The target is an HPr-rel-A system PqqD family peptide chaperone from Undibacterium. The site addressed here combines a largely hydrophobic surface, formed by helices and a strand, with a neighbouring acidic loop. The binder is an antibody Fv with a heavy and a light chain.

Target sequence: MSHIIKKNPPLSPLWSLASPAQLCIRVWEDDETAVVYDARSGDTHLIEPLGLAILSLLRDEPHNIASINLQLTSLYAPEDHVSIFDLIPTVLRDMHDVGLIVEIPA

Starting design: VH: EVQLVESGGGLVQPGGSLRLSCAASGFNLAITRIHWVRQAPGKGLEWVASIYLFVDDTYYADSVKGRFTISADTSKNTAYLQMNSLRAEDTAVYYCARLIYSSGTWTVAYWGQGTLVTVSS VL: DIQMTQSPSSLSASVGDRVTITCRASQSTRNGLAWYQQKPGKAPKLLIYSDDYLQSGVPSRFSGSRSGTDFTLTISSLQPEDFATYYCQQRYSGRLTFGQGTKVEIK

The two are predicted to dock like this:
């Protein structure tokens, strides 16, 4: 039995904005919903607060799920942590599927 | 832990300028709206300005519009309030404050300790 | 802009009394109202958010309610540590609006 497990888990993918200069983001007057216009495709996307928070992190630098969870901890009350953080993989997948974010090599 | 620390307050003559800083720690300043709120001695709370840096979205109270400028620097994780053409009625403790999301909405929950600005001849 | 009219501006009450403070918004909004407590020389402390949700660590004697554009903060049994000034606060369009404040003095 080996006790050396430190490097066996595969690296989590890093996420990044797909084309930061070509995404135009505007927050609605309620400060909860945003509209993202993608100049590459002409598509418009509604983004809910969790997606907006993730995009704001990804503008500064790439993140994996673990670092997204860590950075977002202080934005959400502790009683919301389980439900919100369970959504993050789905939100990332949805944004990736519409081309707002990309995986980058580790 | 989330902390906001204001600095840059002091005594200034009418017509002068000051720049306030709000140093954030424990969170990335770009991911939420930051507010400046002031309180004149013995008076109530008055909102001054806000910035959501990610989308470069700013708002100002009418009483300061054209004289005050809010900005932020992600490399220093700090928001700023540049105050020009200061008047006696700008004398106040200035707080910076941040939202938290809870139960489906944003609420102002984190406040700094405040920094005093005195505008007096 | 949304204006908040808070009343009363001050009140005196005895320990154990039920205290009620009201705010009226000039128009309706989807954002919830917050209530803050402030003691001299301190930053405001969040008590109630989203009209009637109690912030963690706040005693259950505090409660909030809403009826249309009228909002109420209630302290069911006033304690000596509740001597403070209370503010309501609305958030709209990247702005905040505070009520004028209510100073609660213990008699």
């Amino acid at each position: 039995m080996s006790h050396i497990i430190k490097k066996n888990p595969p690296l989590s993918p890093l996420w990044s904005l797909a084309s930061p200069a070509q995404l135009c983001i505007r927050v609605w007057e309620d400060d909860e919903t945003a509209v993202v216009y993608d100049a590459r495709s002409g598509d418009t996307h509604l983004i809910e607060p969790l997606g907006l928070a993730i995009l704001s992190l990804l503008r500064d630098e790439p993140h994996n799920i673990a670092s997204i969870n860590l950075q977002l901890t202080s934005l959400y009350a502790p009683e919301d942590h389980v439900s919100i953080f369970d959504l993050i993989p789905t939100v990332l997948r949805d944004m990736h599927d519409v081309g707002l974010i990309v995986e980058i090599p580790a | 832990e989330v902390q906001l620390v204001e600095s840059g307050g002091g005594l200034v003559q009418p017509g002068g300028s000051l720049r306030l800083s709000c140093a954030a720690s424990g969170f990335n300043l770009a991911i939420t709206r930051i507010h400046w709120v002031r309180q004149a001695p013995g008076k109530g709370l008055e909102w001054v300005a806000s910035i959501y840096l990610f989308v470069d979205d700013t708002y100002y109270a009418d009483s300061v519009k054209g004289r005050f400028t809010i900005s932020a620097d992600t490399s220093k994780n700090t928001a700023y309030l540049q105050m020009n053409s200061l008047r006696a009625e700008d004398t106040a403790v200035y707080y910076c404050a941040r939202l938290i999301y809870s139960s489906g909405t944003w609420t102002v929950a984190y406040w700094g300790q405040g920094t005093l600005v005195t505008v007096s001849s | 802009d949304i204006q908040m009219t808070q009343s009363p501006s001050s009140l005196s009450a005895s320990v154990g009394d039920r205290v009620t403070i009201t705010c009226r918004a000039s128009q309706s909004t989807r954002n919830g109202l917050a209530w803050y407590q402030q003691k001299p020389g301190k930053a405001p402390k969040l008590l109630i958010y989203s009209d009637d949700y109690l912030q963690s660590g706040v005693p259950s004697r505090f409660s909030g309610s809403r009826s249309g554009t009228d909002f109420t903060l209630t302290i069911s049994s006033l304690q000596p540590e509740d001597f403070a000034t209370y503010y309501c606060q609305q958030r709209y369009s990247g702005r905040l609006t505070f009520g004028q404040g209510t100073k609660v003095e213990i008699k």

Numbering runs sequentially along each chain and follows no antibody scheme. Binder residues are marked heavy or light, and unmarked residues belong to the target. Every structure and binding verdict here comes from computation, and none from experiment.

At the start, CDR-H2 lies against I25 and V27 on the strand and the helix around L52, while CDR-H1 reaches L57, D60 and L75. CDR-H3 follows the stretch from S74 to D80, and CDR-L3 faces the acidic loop of E29, D30, D31 and E32. Each round makes one or two swaps in the running best and is judged against it.

## Round 1: light Y49F + S93M

With light Y49F + S93M, predicted binding is essentially unchanged. Light Y49, a framework residue, only grazes E79, so phenylalanine has little to lose there. Light M93 rests against E29, whereas the serine made a backbone hydrogen bond with it, and other hydrogen bonds to the acidic loop also disappear. Either these bonds matter little or the new packing offsets them. The starting design remains the running best.

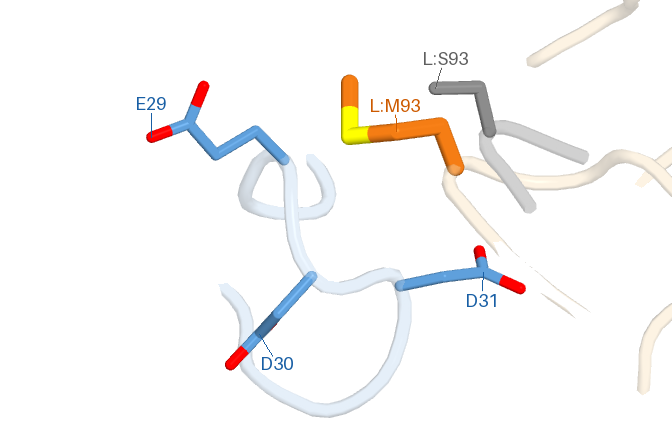
Light S93M beside E29, D30 and D31, with the old side chain in gray, the new one in orange and target residues in blue. Only one of the repeated predictions is pictured each time, with dashes for its possible hydrogen bonds; a bond that most other predictions lack is treated as absent in the text.

## Round 2: heavy F54R + Y101P

Heavy F54R + Y101P brings a large predicted loss and is dropped. The variant cannot be placed confidently on the target, so only the old contacts offer clues. Heavy F54 sits among I25, L52, L55, S56 and R59, a mostly nonpolar setting that probably suits arginine poorly. Heavy Y101 forms backbone hydrogen bonds with L75 and A77, and proline lacks the amide hydrogen such pairing usually needs. Either swap could be responsible.

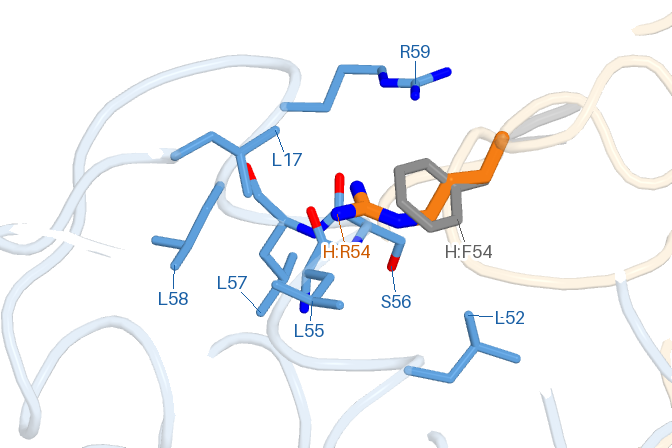
Heavy F54R laid onto the earlier design's pose, near L52, L55, S56 and R59.

## Round 3: heavy V55F + light R91H

The pair heavy V55F + light R91H ranks worse and is set aside. The larger heavy F55 keeps I25 and V27 and reaches L52 and S56, but its neighbour heavy F54 loses I25 and L52, which suggests crowding. Meanwhile, light H91 gives up the arginine's salt bridges to D31 and E32 and its hydrogen bond to the D30 backbone. A shorter, mostly neutral histidine is a plausible mismatch for this loop.

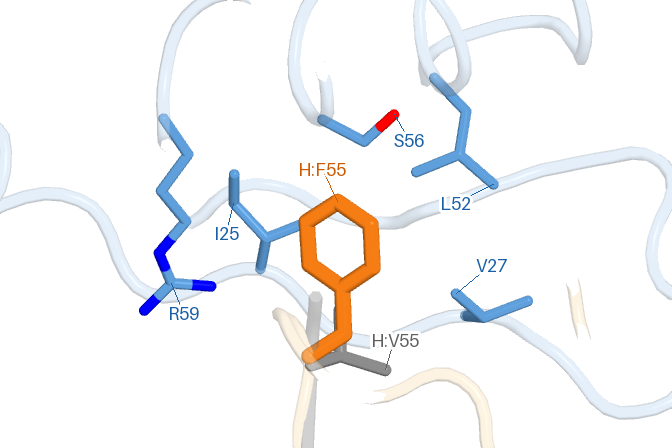
Heavy V55F with I25, V27, L52, S56 and R59.

## Round 4: heavy Y101V + S102L

Heavy Y101V + S102L leaves predicted binding about the same, so neither swap is kept. The valine retains Y76 and the backbone bond to L75, but loses P49 and the bond to A77. Heavy W106 now reaches P49, which may compensate. Heavy position 102 stays at the fringe of the interface as either serine or leucine.

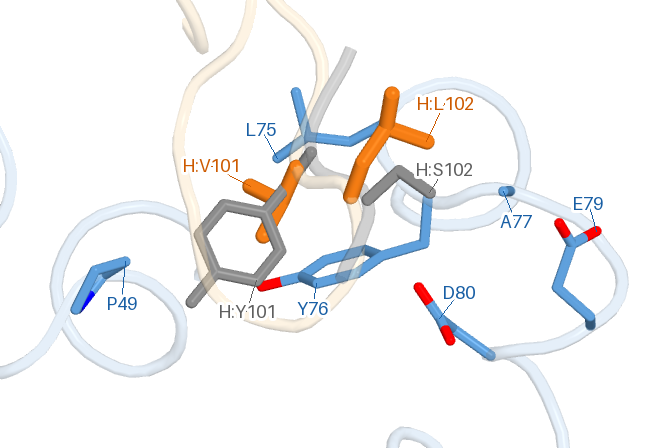
Heavy Y101V + S102L with P49, L75, Y76, A77 and D80.

## Round 5: heavy N28T + R33K

Heavy N28T + R33K is expected to reduce affinity. Heavy N28 touches L57 and hydrogen-bonds to D60, while threonine does neither and only brushes Q71 and S74. Lysine at heavy 33 preserves the salt bridge to D31. The lost D60 bond is one likely cost, although heavy F54 also slips from I25 and L55, and the lysine cannot be cleared of blame. The running best stands.

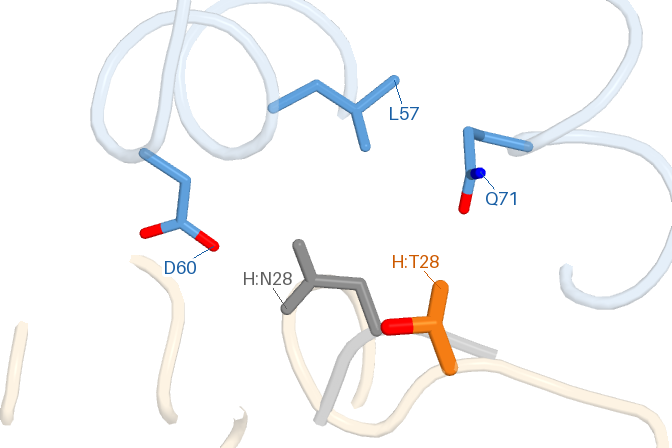
Heavy N28T with L57, D60 and Q71.

## Round 6: light N31Y

The single swap light N31Y gives a predicted gain. The asparagine in CDR-L1 hardly reaches the acidic loop, whereas tyrosine lies against E29 and D30. Even charged residues offer carbon surface that a broad ring can cover, which may explain the gain. Nearby contacts rearrange too: heavy Y52 and heavy W106 meet D31, and light R91 loses its salt bridge to that residue. Light Y31 joins the running best.

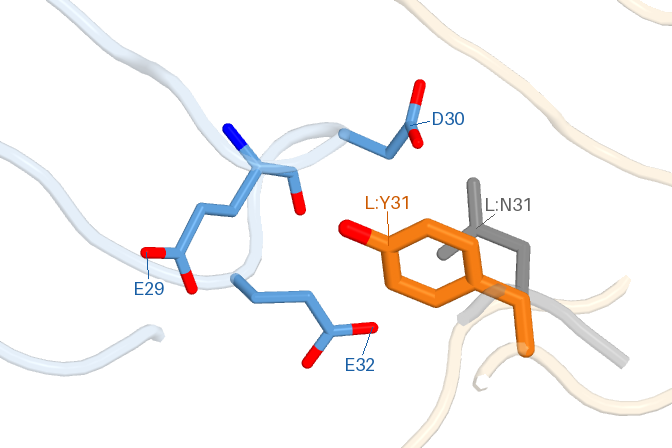
Light N31Y with E29, D30 and E32.

## Round 7: heavy N28P + A30S

Predicted binding is improved by heavy N28P + A30S, and both swaps are carried forward. Proline gives up the hydrogen bond to D60 but nestles against L57 and Q71. Serine, replacing an alanine that scarcely met the target, takes over the bond to D60. Round 5 lost this bond with no such replacement. The comparison suggests a useful division of labour, with one residue packing and another satisfying the carboxylate, though neither swap is tested alone.

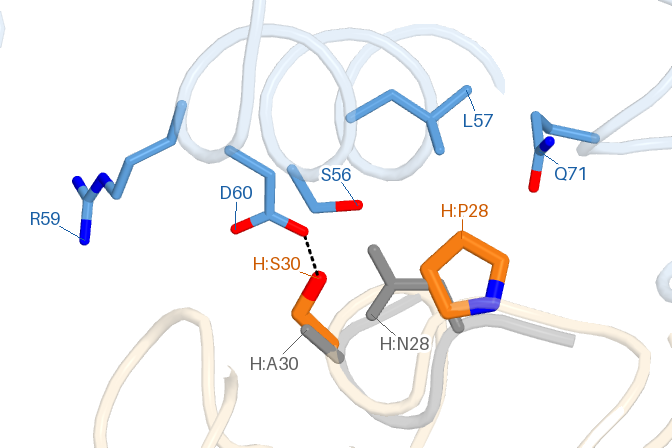
Heavy N28P + A30S with S56, L57, R59, D60 and Q71.

## Round 8: heavy I100R + W106L

Heavy I100R + W106L is expected to enhance affinity and becomes the running best. Arginine keeps the isoleucine's contacts with Y76 and A77 and adds L75. The smaller leucine at heavy 106 leaves D31 and L75 and settles against E32, while heavy Y110 gains a hydrogen bond to the S74 backbone. No salt bridge appears for the arginine, so it may help through its long stem or through general attraction to an acidic target. The credit belongs to the pair.

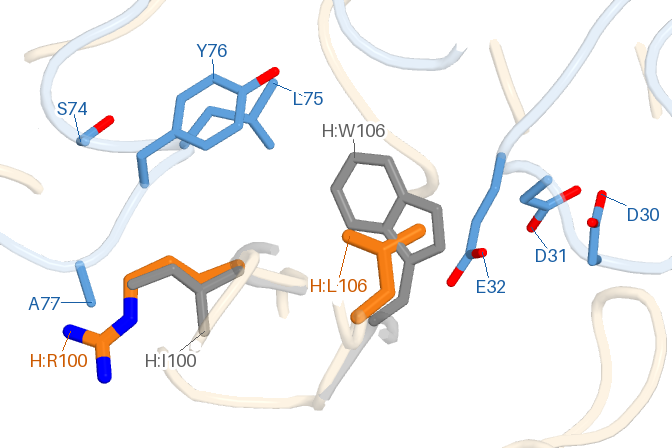
Heavy I100R + W106L with D31, E32, S74, L75, Y76 and A77.

## Round 9: heavy R100V + L106Y

Heavy R100V + L106Y ranks worse and is not kept. The short valine holds only Y76, releasing L75 and A77. Tyrosine at heavy 106 keeps E32 and adds L75, but heavy T32 and heavy Y101 both lose L75, and the heavy Y110 bond to S74 goes. Extra bulk at heavy 106 apparently cannot make up for a looser fit along this stretch.

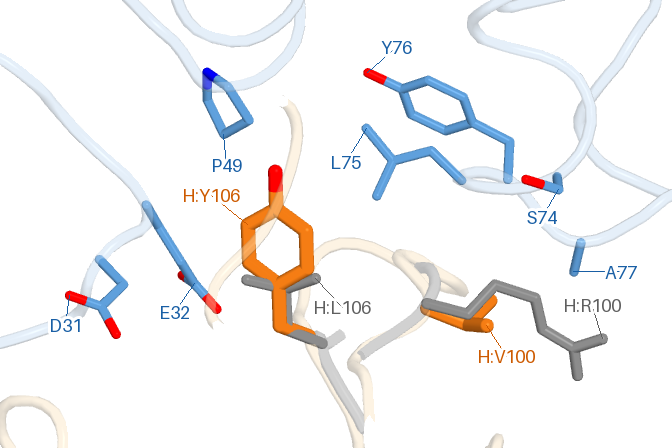
Heavy R100V + L106Y with E32, S74, L75, Y76 and A77.

## Round 10: light Y92R

Light Y92R makes no appreciable difference to predicted binding, and the tyrosine stays. In the running best it only skims E29, and arginine finds no lasting partner at all. A positive charge near an acidic loop seems to offer little when the side chain does not engage the target.

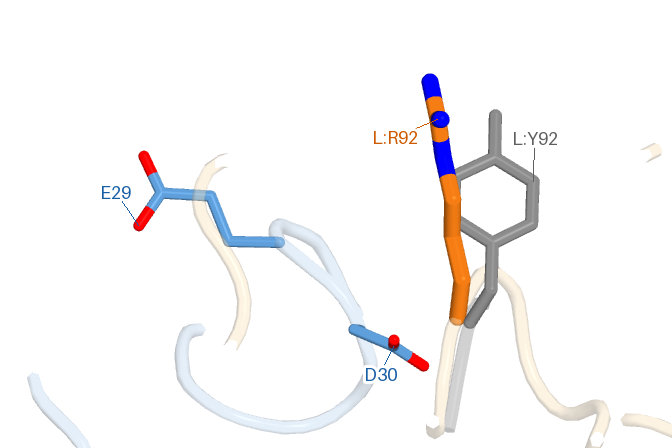
Light Y92R with E29 and D30.

## Round 11: heavy R100K + light R91P

Heavy R100K + light R91P produces a large predicted loss and is discarded. Lysine preserves the charge at heavy 100 but touches only A77, leaving L75 and Y76. Proline at light 91 removes the salt bridge to E32 and the hydrogen bond to the D30 backbone, and may also distort CDR-L3. New hydrogen bonds to E79 do not rescue the design. As in round 3, losing light R91 accompanies a worse rank, but a second swap again obscures its share.

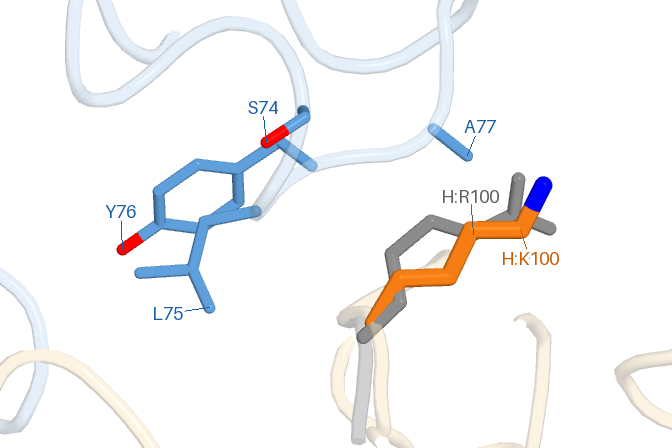
Heavy R100K with S74, L75, Y76 and A77.

## Round 12: heavy F27L + S102I

After heavy F27L + S102I, predicted binding is about unchanged. Leucine meets S74 and L75 more closely than the phenylalanine met the target, but heavy T32 loses L75 and heavy R98 loses its bond to the S74 backbone. This looks like an even trade on the same patch. Heavy I102 remains peripheral, and neither swap is adopted.

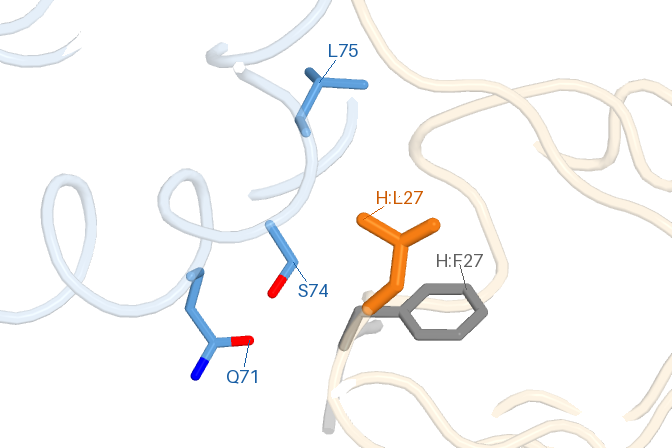
Heavy F27L with Q71, S74 and L75.

## Round 13: heavy Y52D + light Y31F

Heavy Y52D + light Y31F ranks far worse, so both tyrosines stay. Aspartate nearly loses the contact with V27 and brings negative charge toward an already acidic target, while heavy F54 comes away from I25 and L55. Light F31 still covers D30 and adds E32. The contacts therefore point to the heavy swap as the likelier cause, without isolating it.

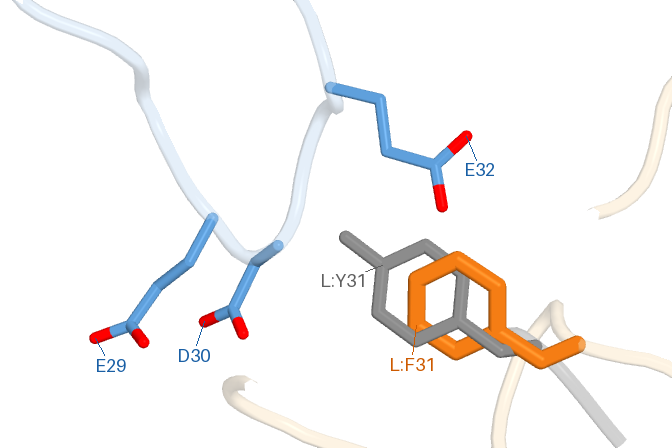
Light Y31F with E29, D30 and E32.

## Round 14: heavy Y101I + S102Y

Predicted binding is reduced with heavy Y101I + S102Y, and the running best holds. Isoleucine keeps the backbone bonds to L75 and A77 but lacks the ring's reach to E32 and P49. Heavy Y102 gains A77, while heavy R100 loses L75. Since valine at heavy 101 was tolerated in round 4, a missing ring is not a sufficient explanation. The bulky new neighbour may matter, or the absence of heavy W106, which covered P49 in that round.

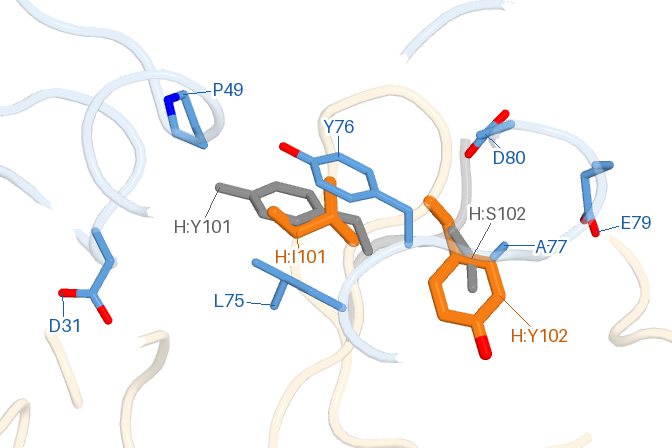
Heavy Y101I + S102Y with P49, L75, Y76, A77 and D80.

## Round 15: heavy Y52F

Heavy Y52F ranks level with the running best and is not taken up. Phenylalanine maintains the contact with V27 and also reaches L52 on the target. Because this swap removes only a hydroxyl, it suggests that the ring does the useful work at this position.

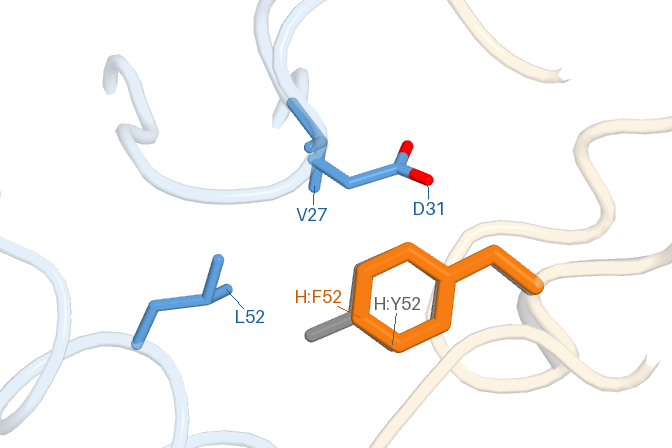
Heavy Y52F with the target's V27, D31 and L52.

## Round 16: heavy R100M

On its own, heavy R100M is expected to reduce affinity, and it is rejected. Methionine touches L75, Y76 and A77 just as arginine does, so apart from heavy I31 losing L72, the contacts explain little. Arginine's charged, flat head may contribute something beyond packing. Lysine's poorer coverage in round 11 hints that shape matters along with charge.

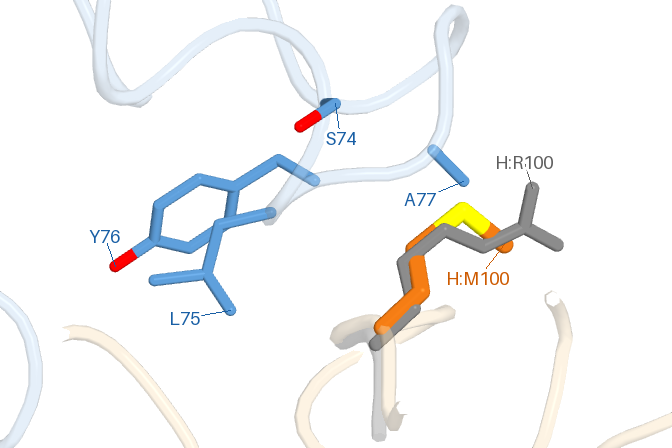
Heavy R100M with S74, L75, Y76 and A77.

## Round 17: heavy S30G + Y52I

With heavy S30G + Y52I, predicted binding is sharply reduced. Glycine cannot supply the serine's hydrogen bond to D60, and isoleucine fails to hold V27. Heavy I31 and heavy T32 also lose L72 and L75, respectively. Read alongside rounds 13 and 15, this suggests that heavy 52 needs an aromatic ring and that hydrophobicity alone is insufficient, although the lost D60 bond may share the blame. Neither swap is kept.

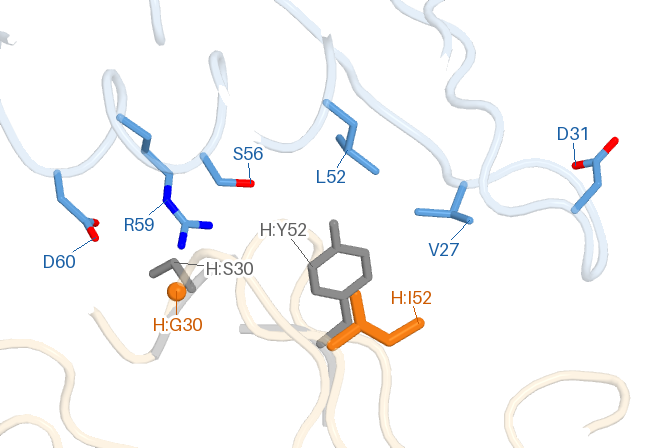
Heavy S30G + Y52I with V27, S56, R59 and D60.

## Round 18: heavy D57V

Heavy D57V results in a predicted loss, and the aspartate stays. Heavy D57 lies close to the like-charged D31, and valine removes that apparent repulsion without making a stable contact of its own. However, light Y31 and light R91 both lose their hold on D30. The aspartate may help position the surrounding loops, though its own contacts do not show how.

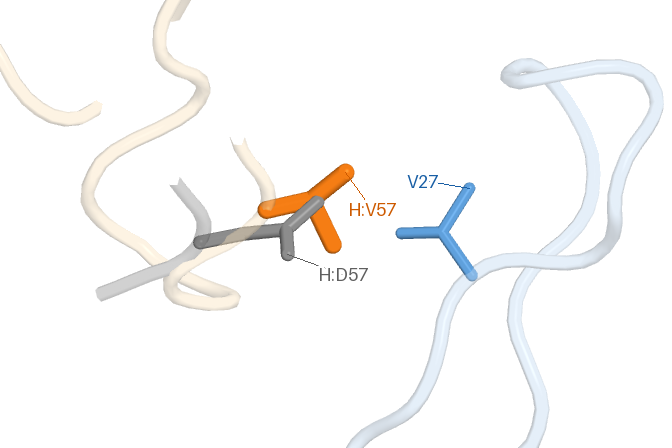
Heavy D57V with V27.

## The resulting design

The overall best is the design from round 8, carrying heavy N28P + A30S + I100R + W106L and light N31Y. It ranks far better than the start, and its interface is predicted with confidence.

Final design: VH: EVQLVESGGGLVQPGGSLRLSCAASGFPLSITRIHWVRQAPGKGLEWVASIYLFVDDTYYADSVKGRFTISADTSKNTAYLQMNSLRAEDTAVYYCARLRYSSGTLTVAYWGQGTLVTVSS VL: DIQMTQSPSSLSASVGDRVTITCRASQSTRYGLAWYQQKPGKAPKLLIYSDDYLQSGVPSRFSGSRSGTDFTLTISSLQPEDFATYYCQQRYSGRLTFGQGTKVEIK

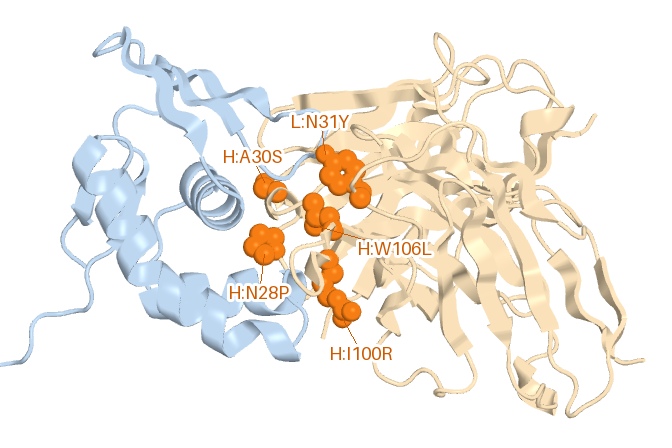
The final complex, with the target in pale blue, the binder in pale orange and the side chains that differ from the start as orange spheres.

## What this target wants

On the hydrophobic surface around I25, V27 and L52, the predictions favor aromatic rings at heavy 52 and heavy 54 beside a compact heavy V55. Tyrosine and phenylalanine serve about equally at heavy 52. Nearby, they favor the combination of heavy P28 against L57 and Q71 with heavy S30 donating a hydrogen bond to D60.

Along S74 to A77, the preferred arrangement combines hydrogen bonds from heavy R98, backbone pairing from heavy Y101, and arginine at heavy 100 accompanied by leucine at heavy 106. At the acidic loop, it uses positive side chains that reach a partner, heavy R33 to D31 and light R91 to E32, plus a ring at light 31 over D30.

The predictions argue against charge in the aromatic CDR-H2 positions, extra bulk at heavy 55, proline at heavy 101 and replacing light R91, although these lessons all come from paired swaps. Single swaps support keeping heavy R100 and heavy D57, despite the latter's like-charged neighbour. Changes at the fringe, such as light 49, light 92 and heavy 102, show no predicted benefit in the variants tried.